Q: The target is a DRBM domain-containing protein from fabids, possibly just one domain of it: MTSFLCLLPQVLFNVKHVSQSNIVELDGACYDNNWILPTYRVSPSDGGFQADVTVKGMEFECSSVGGLCSNPREARESAAAQVLAKLRSMAGQA

The starting nanobody, numbered sequentially, is: QVQLVESGGGLVQAGGSLRLSCAASRRTFSSYDYAWFRQAPGKEREFVAKIVKIFGGITYGDSVKGRFTISRDNAEYLVYLQMDSLKPEDTAVYYCAARTRFYLSYSAEKYDYWGQGTQVTVSS

In silico complex, binder last:
């Protein structure tokens, strides 16, 4: 499996990029708490893209709309950032 | 089965401080949300503080906010309750509790596992 060594720098780069990703952080929070993974919806808006994201926990449902972005992935990242902020507030102050 | 063991209770004068510890098993420590509850004679069990897995979130009951601090030591599998500026009204049995799932609610019935309790007595 020579491809593992050839992919390792790429994987490490993607992991480093992913560690800065709100989408990945939100997936991790849902996975760690046995929640359904987040549901995203991306819509065209004003010449760009906007996303909403919903997280369902045991006794709550939390949704946010992100900012207007140039592409769907950035729109999802923005929405994830908003839901993460709500989830941090609901979990309590650190 | 999950075991929670409280320690650090005792007699202290009003205005004093006390630190409670809750020892949890290694297997359960990282998977659980933790809380402290207390119960005075003839009263219902009262929520004191919780520390949750998600983002390390912390919530205090109104009667203790600003005086008590909850924390956790992941290396030693301990949850602490630092109690400062103690009042006679803080006299109670203090219980450590744990649950597997995140709930917004701080009601006692949402907690699956409980310690035996440790007595805290605050004298005038």
């Amino acid at each position: 499996m020579t491809s593992f060594l050839c992919l390792l720098p790429q994987v490490l780069f993607n992991v480093k990029h992913v560690s800065q990703s709100n989408i990945v952080e939100l997936d991790g929070a849902c996975y760690d708490n046995n929640w359904i993974l987040p549901t995203y919806r991306v819509s065209p808006s004003d010449g760009g893209f906007q996303a909403d994201v919903t997280v369902k926990g045991m006794e709550f449902e939390c949704s946010s709309v992100g900012g207007l972005c140039s592409n769907p992935r950035e729109a999802r990242e923005s929405a994830a950032a908003q839901v993460l902020a709500k989830l941090r507030s609901m979990a309590g102050q650190a | 089965q999950v075991q929670l063991v409280e320690s650090g209770g005792g007699l202290v004068q009003a205005g004093g401080s006390l630190r409670l510890s809750c020892a949890a098993s290694r297997r359960t420590f990282s998977s659980y949300d933790y809380a402290w509850f207390r119960q005075a004679p003839g009263k219902e069990r009262e929520f004191v503080a919780k520390i949750v897995k998600i983002f390390g979130g912390i919530t205090y009951g109104d009667s203790v906010k600003g005086r008590f601090t909850i924390s956790r030591d992941n290396a030693e599998y301990l949850v602490y309750l630092q109690m400062d500026s103690l009042k006679p009204e803080d006299t109670a049995v203090y219980y450590c509790a744990a649950r597997t799932r995140f709930y917004l609610s701080y009601s006692a019935e949402k907690y699956d596992y409980w310690g035996q309790g440790t007595q805290v007595t605050v004298s005038s």

A: All structures and outcomes here are model predictions, untested by experiment.

Q: What does the nanobody swap Phe55Val do? Phe55, in CDR2, rests against the target's Ala29, Leu84, Leu87 and Arg88.

A: It is predicted to be highly damaging, with no reliable binding pose. Valine is probably too short to cover this largely hydrophobic helical patch.

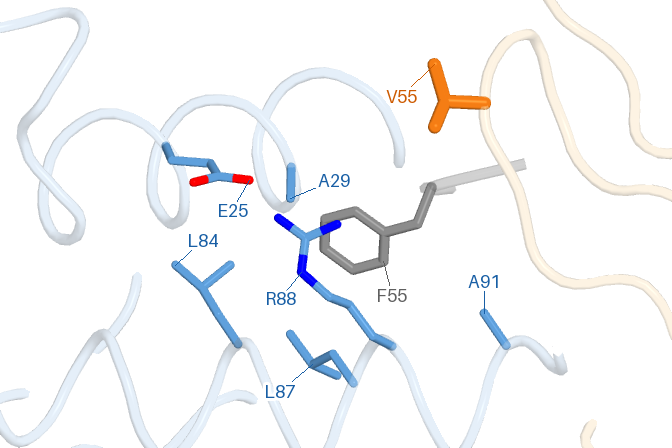
Phe55Val overlaid on the template's pose near Leu84, Leu87 and Arg88, with the old side chain gray, the new orange and target residues blue. These views use one predicted model apiece and draw its polar contacts as dashes; the description keeps to bonds found in a majority of the models.

Q: How about Thr59Ser, Tyr103Ser and Ser105Gly together? Thr59 grazes target Ala91 and Gly92, Tyr103 in CDR3 meets target Glu59, and Ser105 has no steady partner.

A: They are predicted to impair binding severely, leaving the placement uncertain. Losing the tyrosine ring may matter, but no swap is isolated.

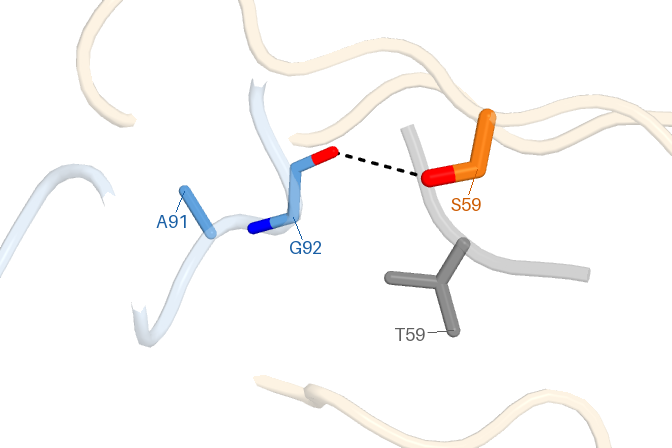
Thr59Ser beside target Ala91 and Gly92.

Q: And Lys53Asn, Ile58Leu and Ser105Val? In CDR2, Lys53 hydrogen-bonds to target Asp32's backbone, and Ile58 pairs backbones with target Gln93. Ser105 lacks stable contacts.

A: This design is predicted to be very damaging, and no clear complex forms. Asparagine may not reach Asp32, though the other swaps could contribute.

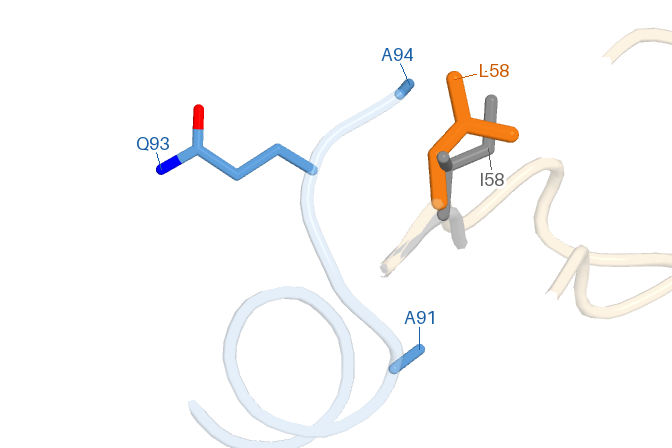
Ile58Leu overlaid on the template's pose near target Gln93.

Q: Ile54, in CDR2, leans on target Trp35. What about Ile54Leu?

A: It is predicted to improve binding and becomes the template. Leucine keeps Trp35 and adds target Ala91. Branching farther from the backbone probably lets the same hydrophobic bulk bridge both.

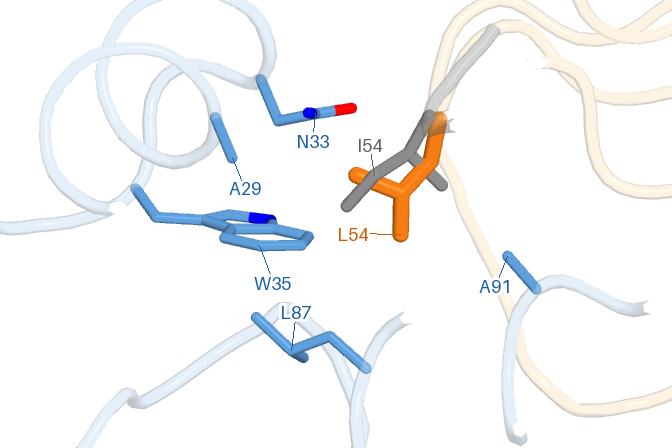
Ile54Leu with target Trp35 and Ala91.

Q: What follows from Arg101Tyr, where the CDR3 arginine lies against target Met58?

A: The swap is predicted to be advantageous and joins Leu54 in the template. Met58 remains the partner. Aromatic rings often sit well against methionine, but the unchanged contacts leave the gain unexplained.

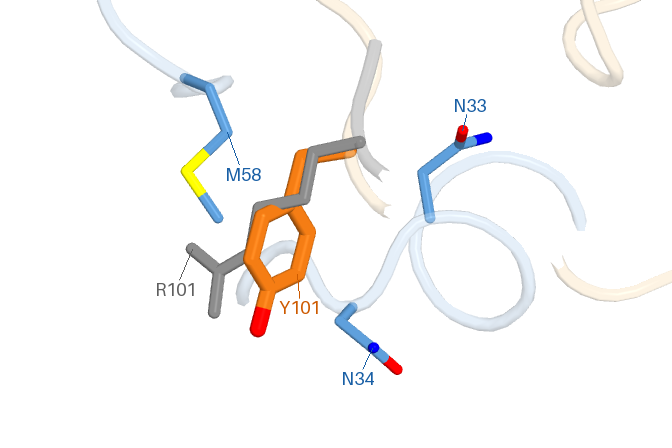
Arg101Tyr beside target Met58.

Q: Phe102, in CDR3, nestles among target Trp35, Phe60, Met90 and Ala91. How does Phe102Ile fare?

A: It is predicted to impair binding sharply, and the model cannot place the nanobody reliably. This hydrophobic cluster probably needs a broad, flat ring.

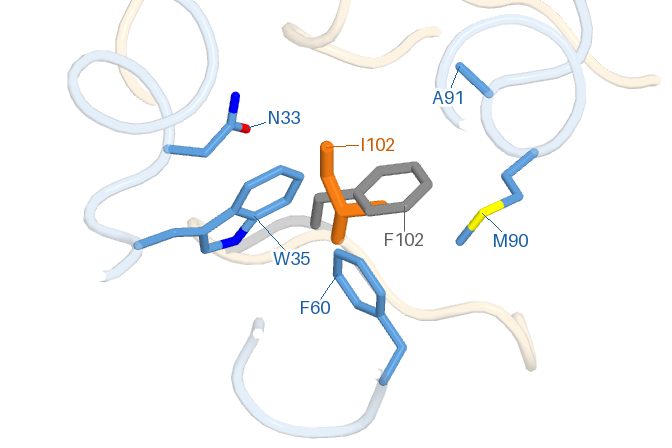
Phe102Ile among target Trp35, Phe60, Met90 and Ala91.

Q: Consider Leu54Phe, Ile58Thr and Tyr101Arg. The old residues contact the target at Trp35 and Ala91, Gln93's backbone, and Met58, respectively.

A: The combination is predicted to be severely damaging, with no dependable pose. Phenylalanine may crowd the space leucine fits, although the cause could lie with any of the swaps.

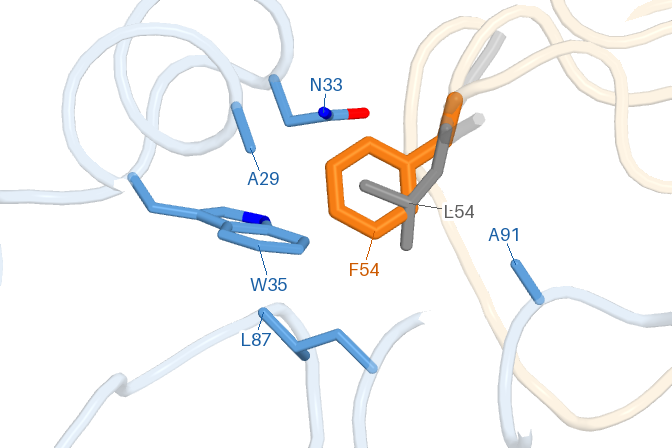
Leu54Phe overlaid on the template's pose near target Trp35 and Ala91.

Q: What about Lys53Ser alone, at the hydrogen bond to target Asp32?

A: It is predicted to impair binding greatly, and the docking becomes uncertain. Serine, like the earlier asparagine, lacks lysine's reach and positive charge, which probably suit the backbone of this acidic residue.

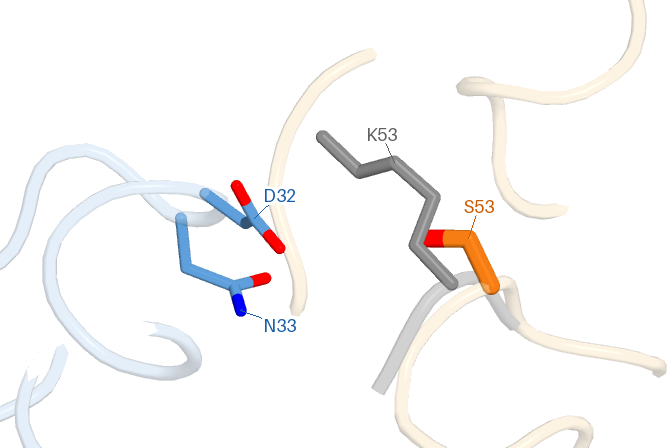
Lys53Ser near target Asp32 and Asn33.

Q: And Gly57Pro, Ile58Val and Lys110His? Gly57 skims target residues Ala91 to Gln93, Ile58 bonds to Gln93's backbone, and Lys110 in CDR3 forms a salt bridge with target Glu59.

A: Together they are predicted to be highly damaging. No convincing arrangement emerges. Proline could distort CDR2, and mostly uncharged histidine would weaken the salt bridge, but these effects cannot be separated.

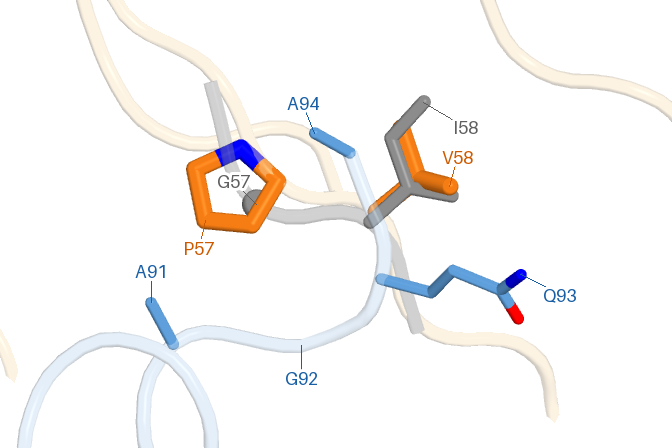
Gly57Pro and Ile58Val overlaid on the template's pose along target Ala91 to Ala94.

Q: Leu104, in CDR3, touches target Phe60 and Met90. What does Leu104Phe do?

A: It is predicted to impair binding substantially. Phenylalanine retains Met90 but loses Phe60, suggesting that a rigid ring cannot settle where leucine does.

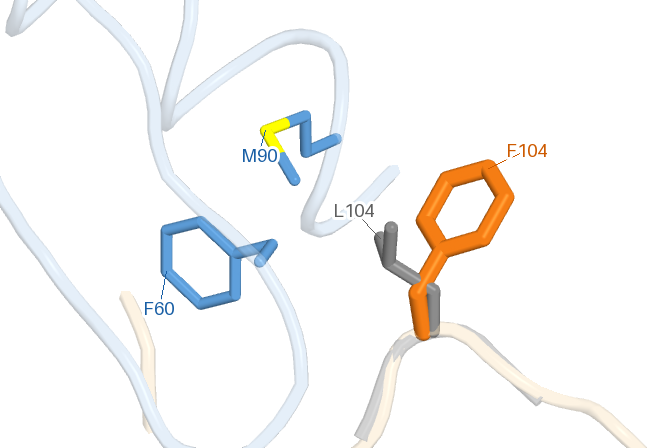
Leu104Phe with target Phe60 and Met90.

Q: How do Phe55Tyr, Gly56Pro and Leu104Tyr fare? On the target, Phe55 covers Leu84, Leu87 and Arg88, Gly56 brushes Gln93 and Ala94, and Leu104 meets Phe60 and Met90.

A: They are predicted to be very damaging, leaving no trustworthy pose. Two hydroxyls enter hydrophobic sites while proline stiffens the loop, and any of these could be responsible.

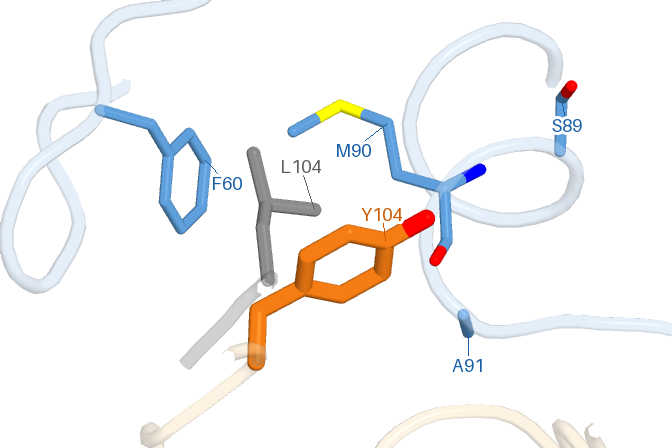
Leu104Tyr overlaid on the template's pose near target Phe60 and Met90.

Q: What about Phe55Trp, Thr59Glu and Leu104Asn? Phe55 and Leu104 occupy those same patches, and Thr59 lightly touches target Ala91 and Gly92.

A: This design is predicted to impair binding heavily, and its position is unresolved. Tryptophan may be oversized and asparagine too polar, though neither is examined alone.

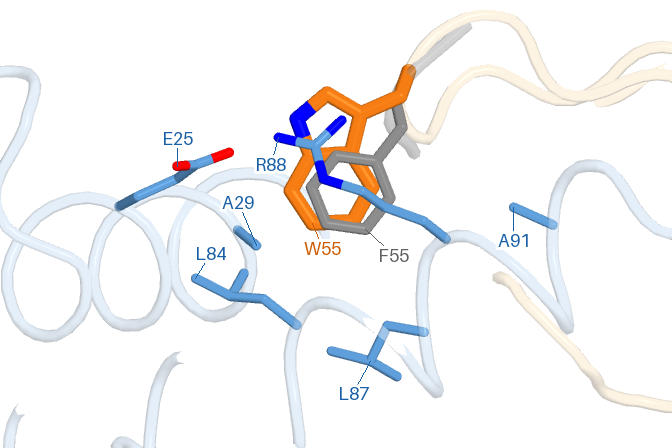
Phe55Trp near target Leu84, Leu87 and Arg88.

Q: And Lys53Arg, Thr59Ser and Leu104Tyr? Their original target partners are Asp32's backbone, Ala91 and Gly92, and Phe60 and Met90, respectively.

A: The set is predicted to be strongly damaging. Arg53 loses the hydrogen bond and only grazes target Asp32 and Asn33, so charge alone seems insufficient. Ser59 keeps its faint contacts, while Tyr104 loses Phe60, as phenylalanine does. Either loss could contribute.

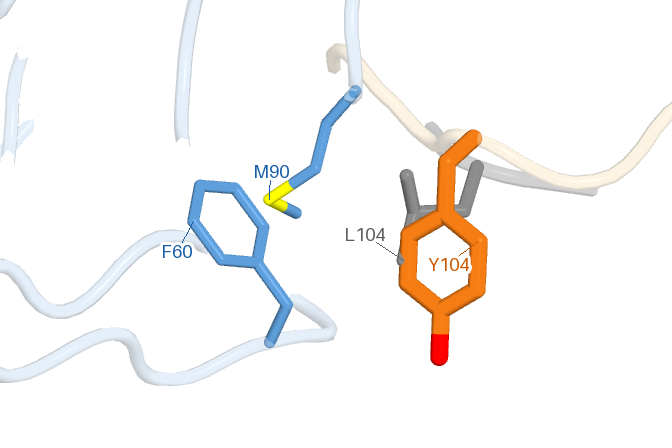
Leu104Tyr beside target Phe60 and Met90.

Q: What comes of Phe55Ile, Gly57Ser and Tyr103Asp? Phe55 covers the helical patch, Gly57 skims target Ala91 to Gln93, and Tyr103 lies against target Met58 and Glu59.

A: They are predicted to impair binding severely, with no well-defined complex. Two rings disappear and aspartate may repel Glu59, but their shares of the loss are unknown.

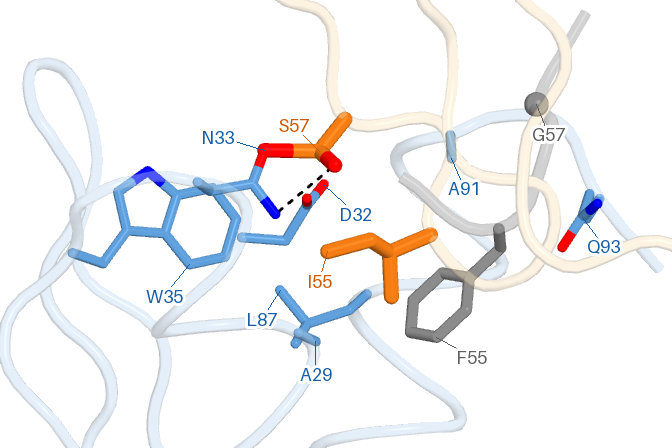
Phe55Ile and Gly57Ser near target Trp35, Leu87, Ala91 and Gln93.

Q: How about Phe102Pro, amid target Trp35, Phe60, Met90 and Ala91?

A: It is predicted to be highly damaging, and the pose becomes unreliable. Like isoleucine, proline removes the aromatic surface, and it may also bend CDR3.

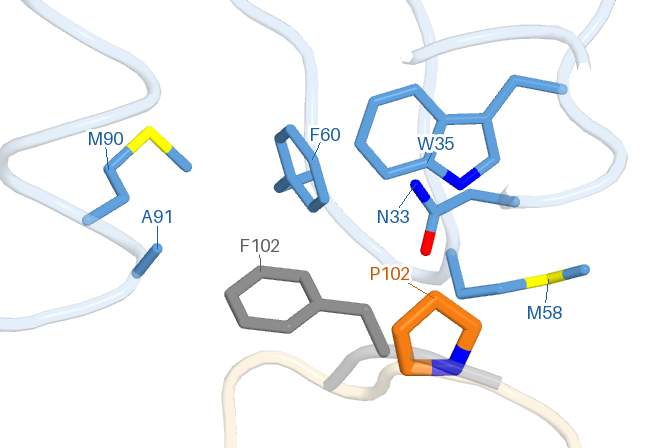
Phe102Pro overlaid on the template's pose near target Trp35, Phe60 and Met90.

Q: What do Tyr101Arg, Tyr106Asn and Ala108Pro do in CDR3? Tyr101 contacts target Met58, while the other two have no consistent partner.

A: This design is predicted to improve binding and becomes the template. Arg101 still meets Met58, and Asn106 and Pro108 make no steady target contact, so the contacts do not explain the gain. Since tyrosine is favored at 101 in the earlier single swap, the other two may help by shaping the loop, but neither is isolated.

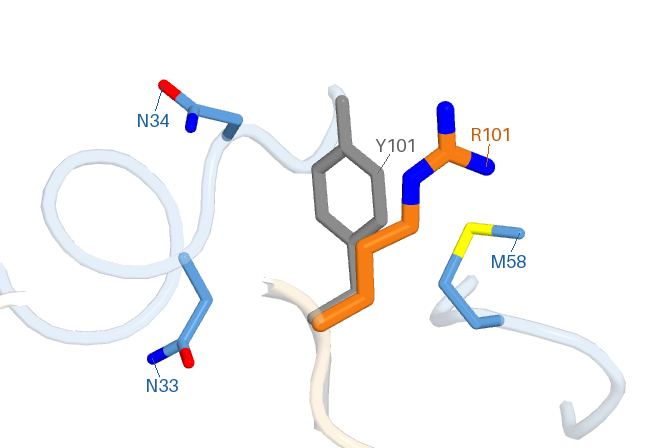
Tyr101Arg beside target Met58.

Q: Gly57 lightly touches the target's tail, from Ala91 to Ala94. What about Gly57Ser alone?

A: It is predicted to be very damaging, with no credible placement. The loop may need a backbone shape or close approach that only glycine allows, which would also fit the proline design.

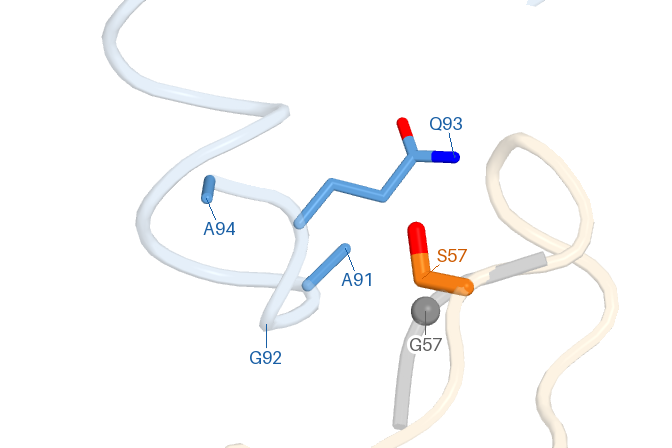
Gly57Ser alongside target Ala91 to Ala94.

Q: And Phe55Tyr alone, against target Leu84, Leu87 and Arg88?

A: It is predicted to impair binding markedly. Tyrosine keeps Arg88 but loses both leucines, probably because its hydroxyl is costly to bury against them.

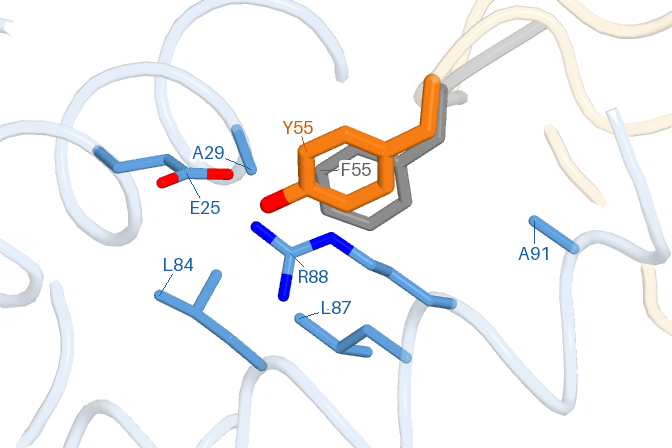
Phe55Tyr near target Leu84, Leu87 and Arg88.

Q: Which design is best overall?

A: The template carrying Ile54Leu, Tyr106Asn and Ala108Pro, with Arg101 restored. It is predicted to bind far better than the start, though its modelled interface is only moderately certain.

Its sequence is: QVQLVESGGGLVQAGGSLRLSCAASRRTFSSYDYAWFRQAPGKEREFVAKIVKLFGGITYGDSVKGRFTISRDNAEYLVYLQMDSLKPEDTAVYYCAARTRFYLSNSPEKYDYWGQGTQVTVSS

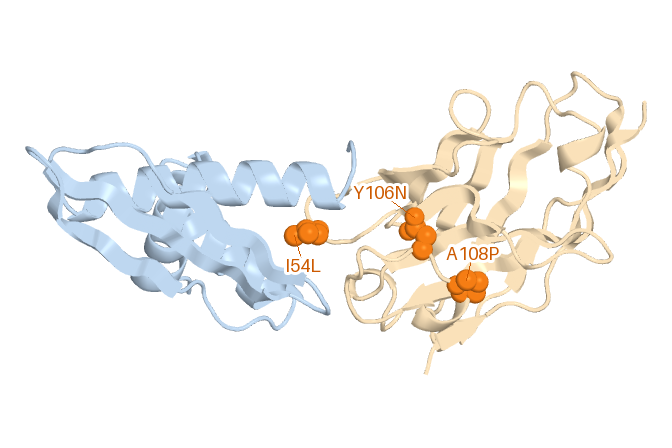
The final complex, with the target pale blue, the nanobody pale orange and side chains differing from the start as orange spheres.

Q: What does this target want from a binder?

A: The predictions favor closely fitted hydrophobic side chains: Phe55 on the target's Leu84, Leu87 and Arg88, Phe102 among its Trp35, Phe60 and Ala91, Leu54 between its Trp35 and Ala91, and Leu104 against its Phe60 and Met90. They also favor Lys53 bonding to target Asp32's backbone, and glycine at nanobody position 57.

Arginine and tyrosine both suit position 101, against target Met58, while Asn106 and Pro108 are supported only in combination. Ile58's backbone bond to target Gln93, and the contacts of Tyr103 and Lys110 with target Glu59, seem worth keeping, though none of these residues is changed alone.

In the nanobody, the predictions argue against smaller nonaromatic residues at 55 or 102, a hydroxyl on the ring at 55, aromatic rings at 104, and replacing Lys53 or Gly57.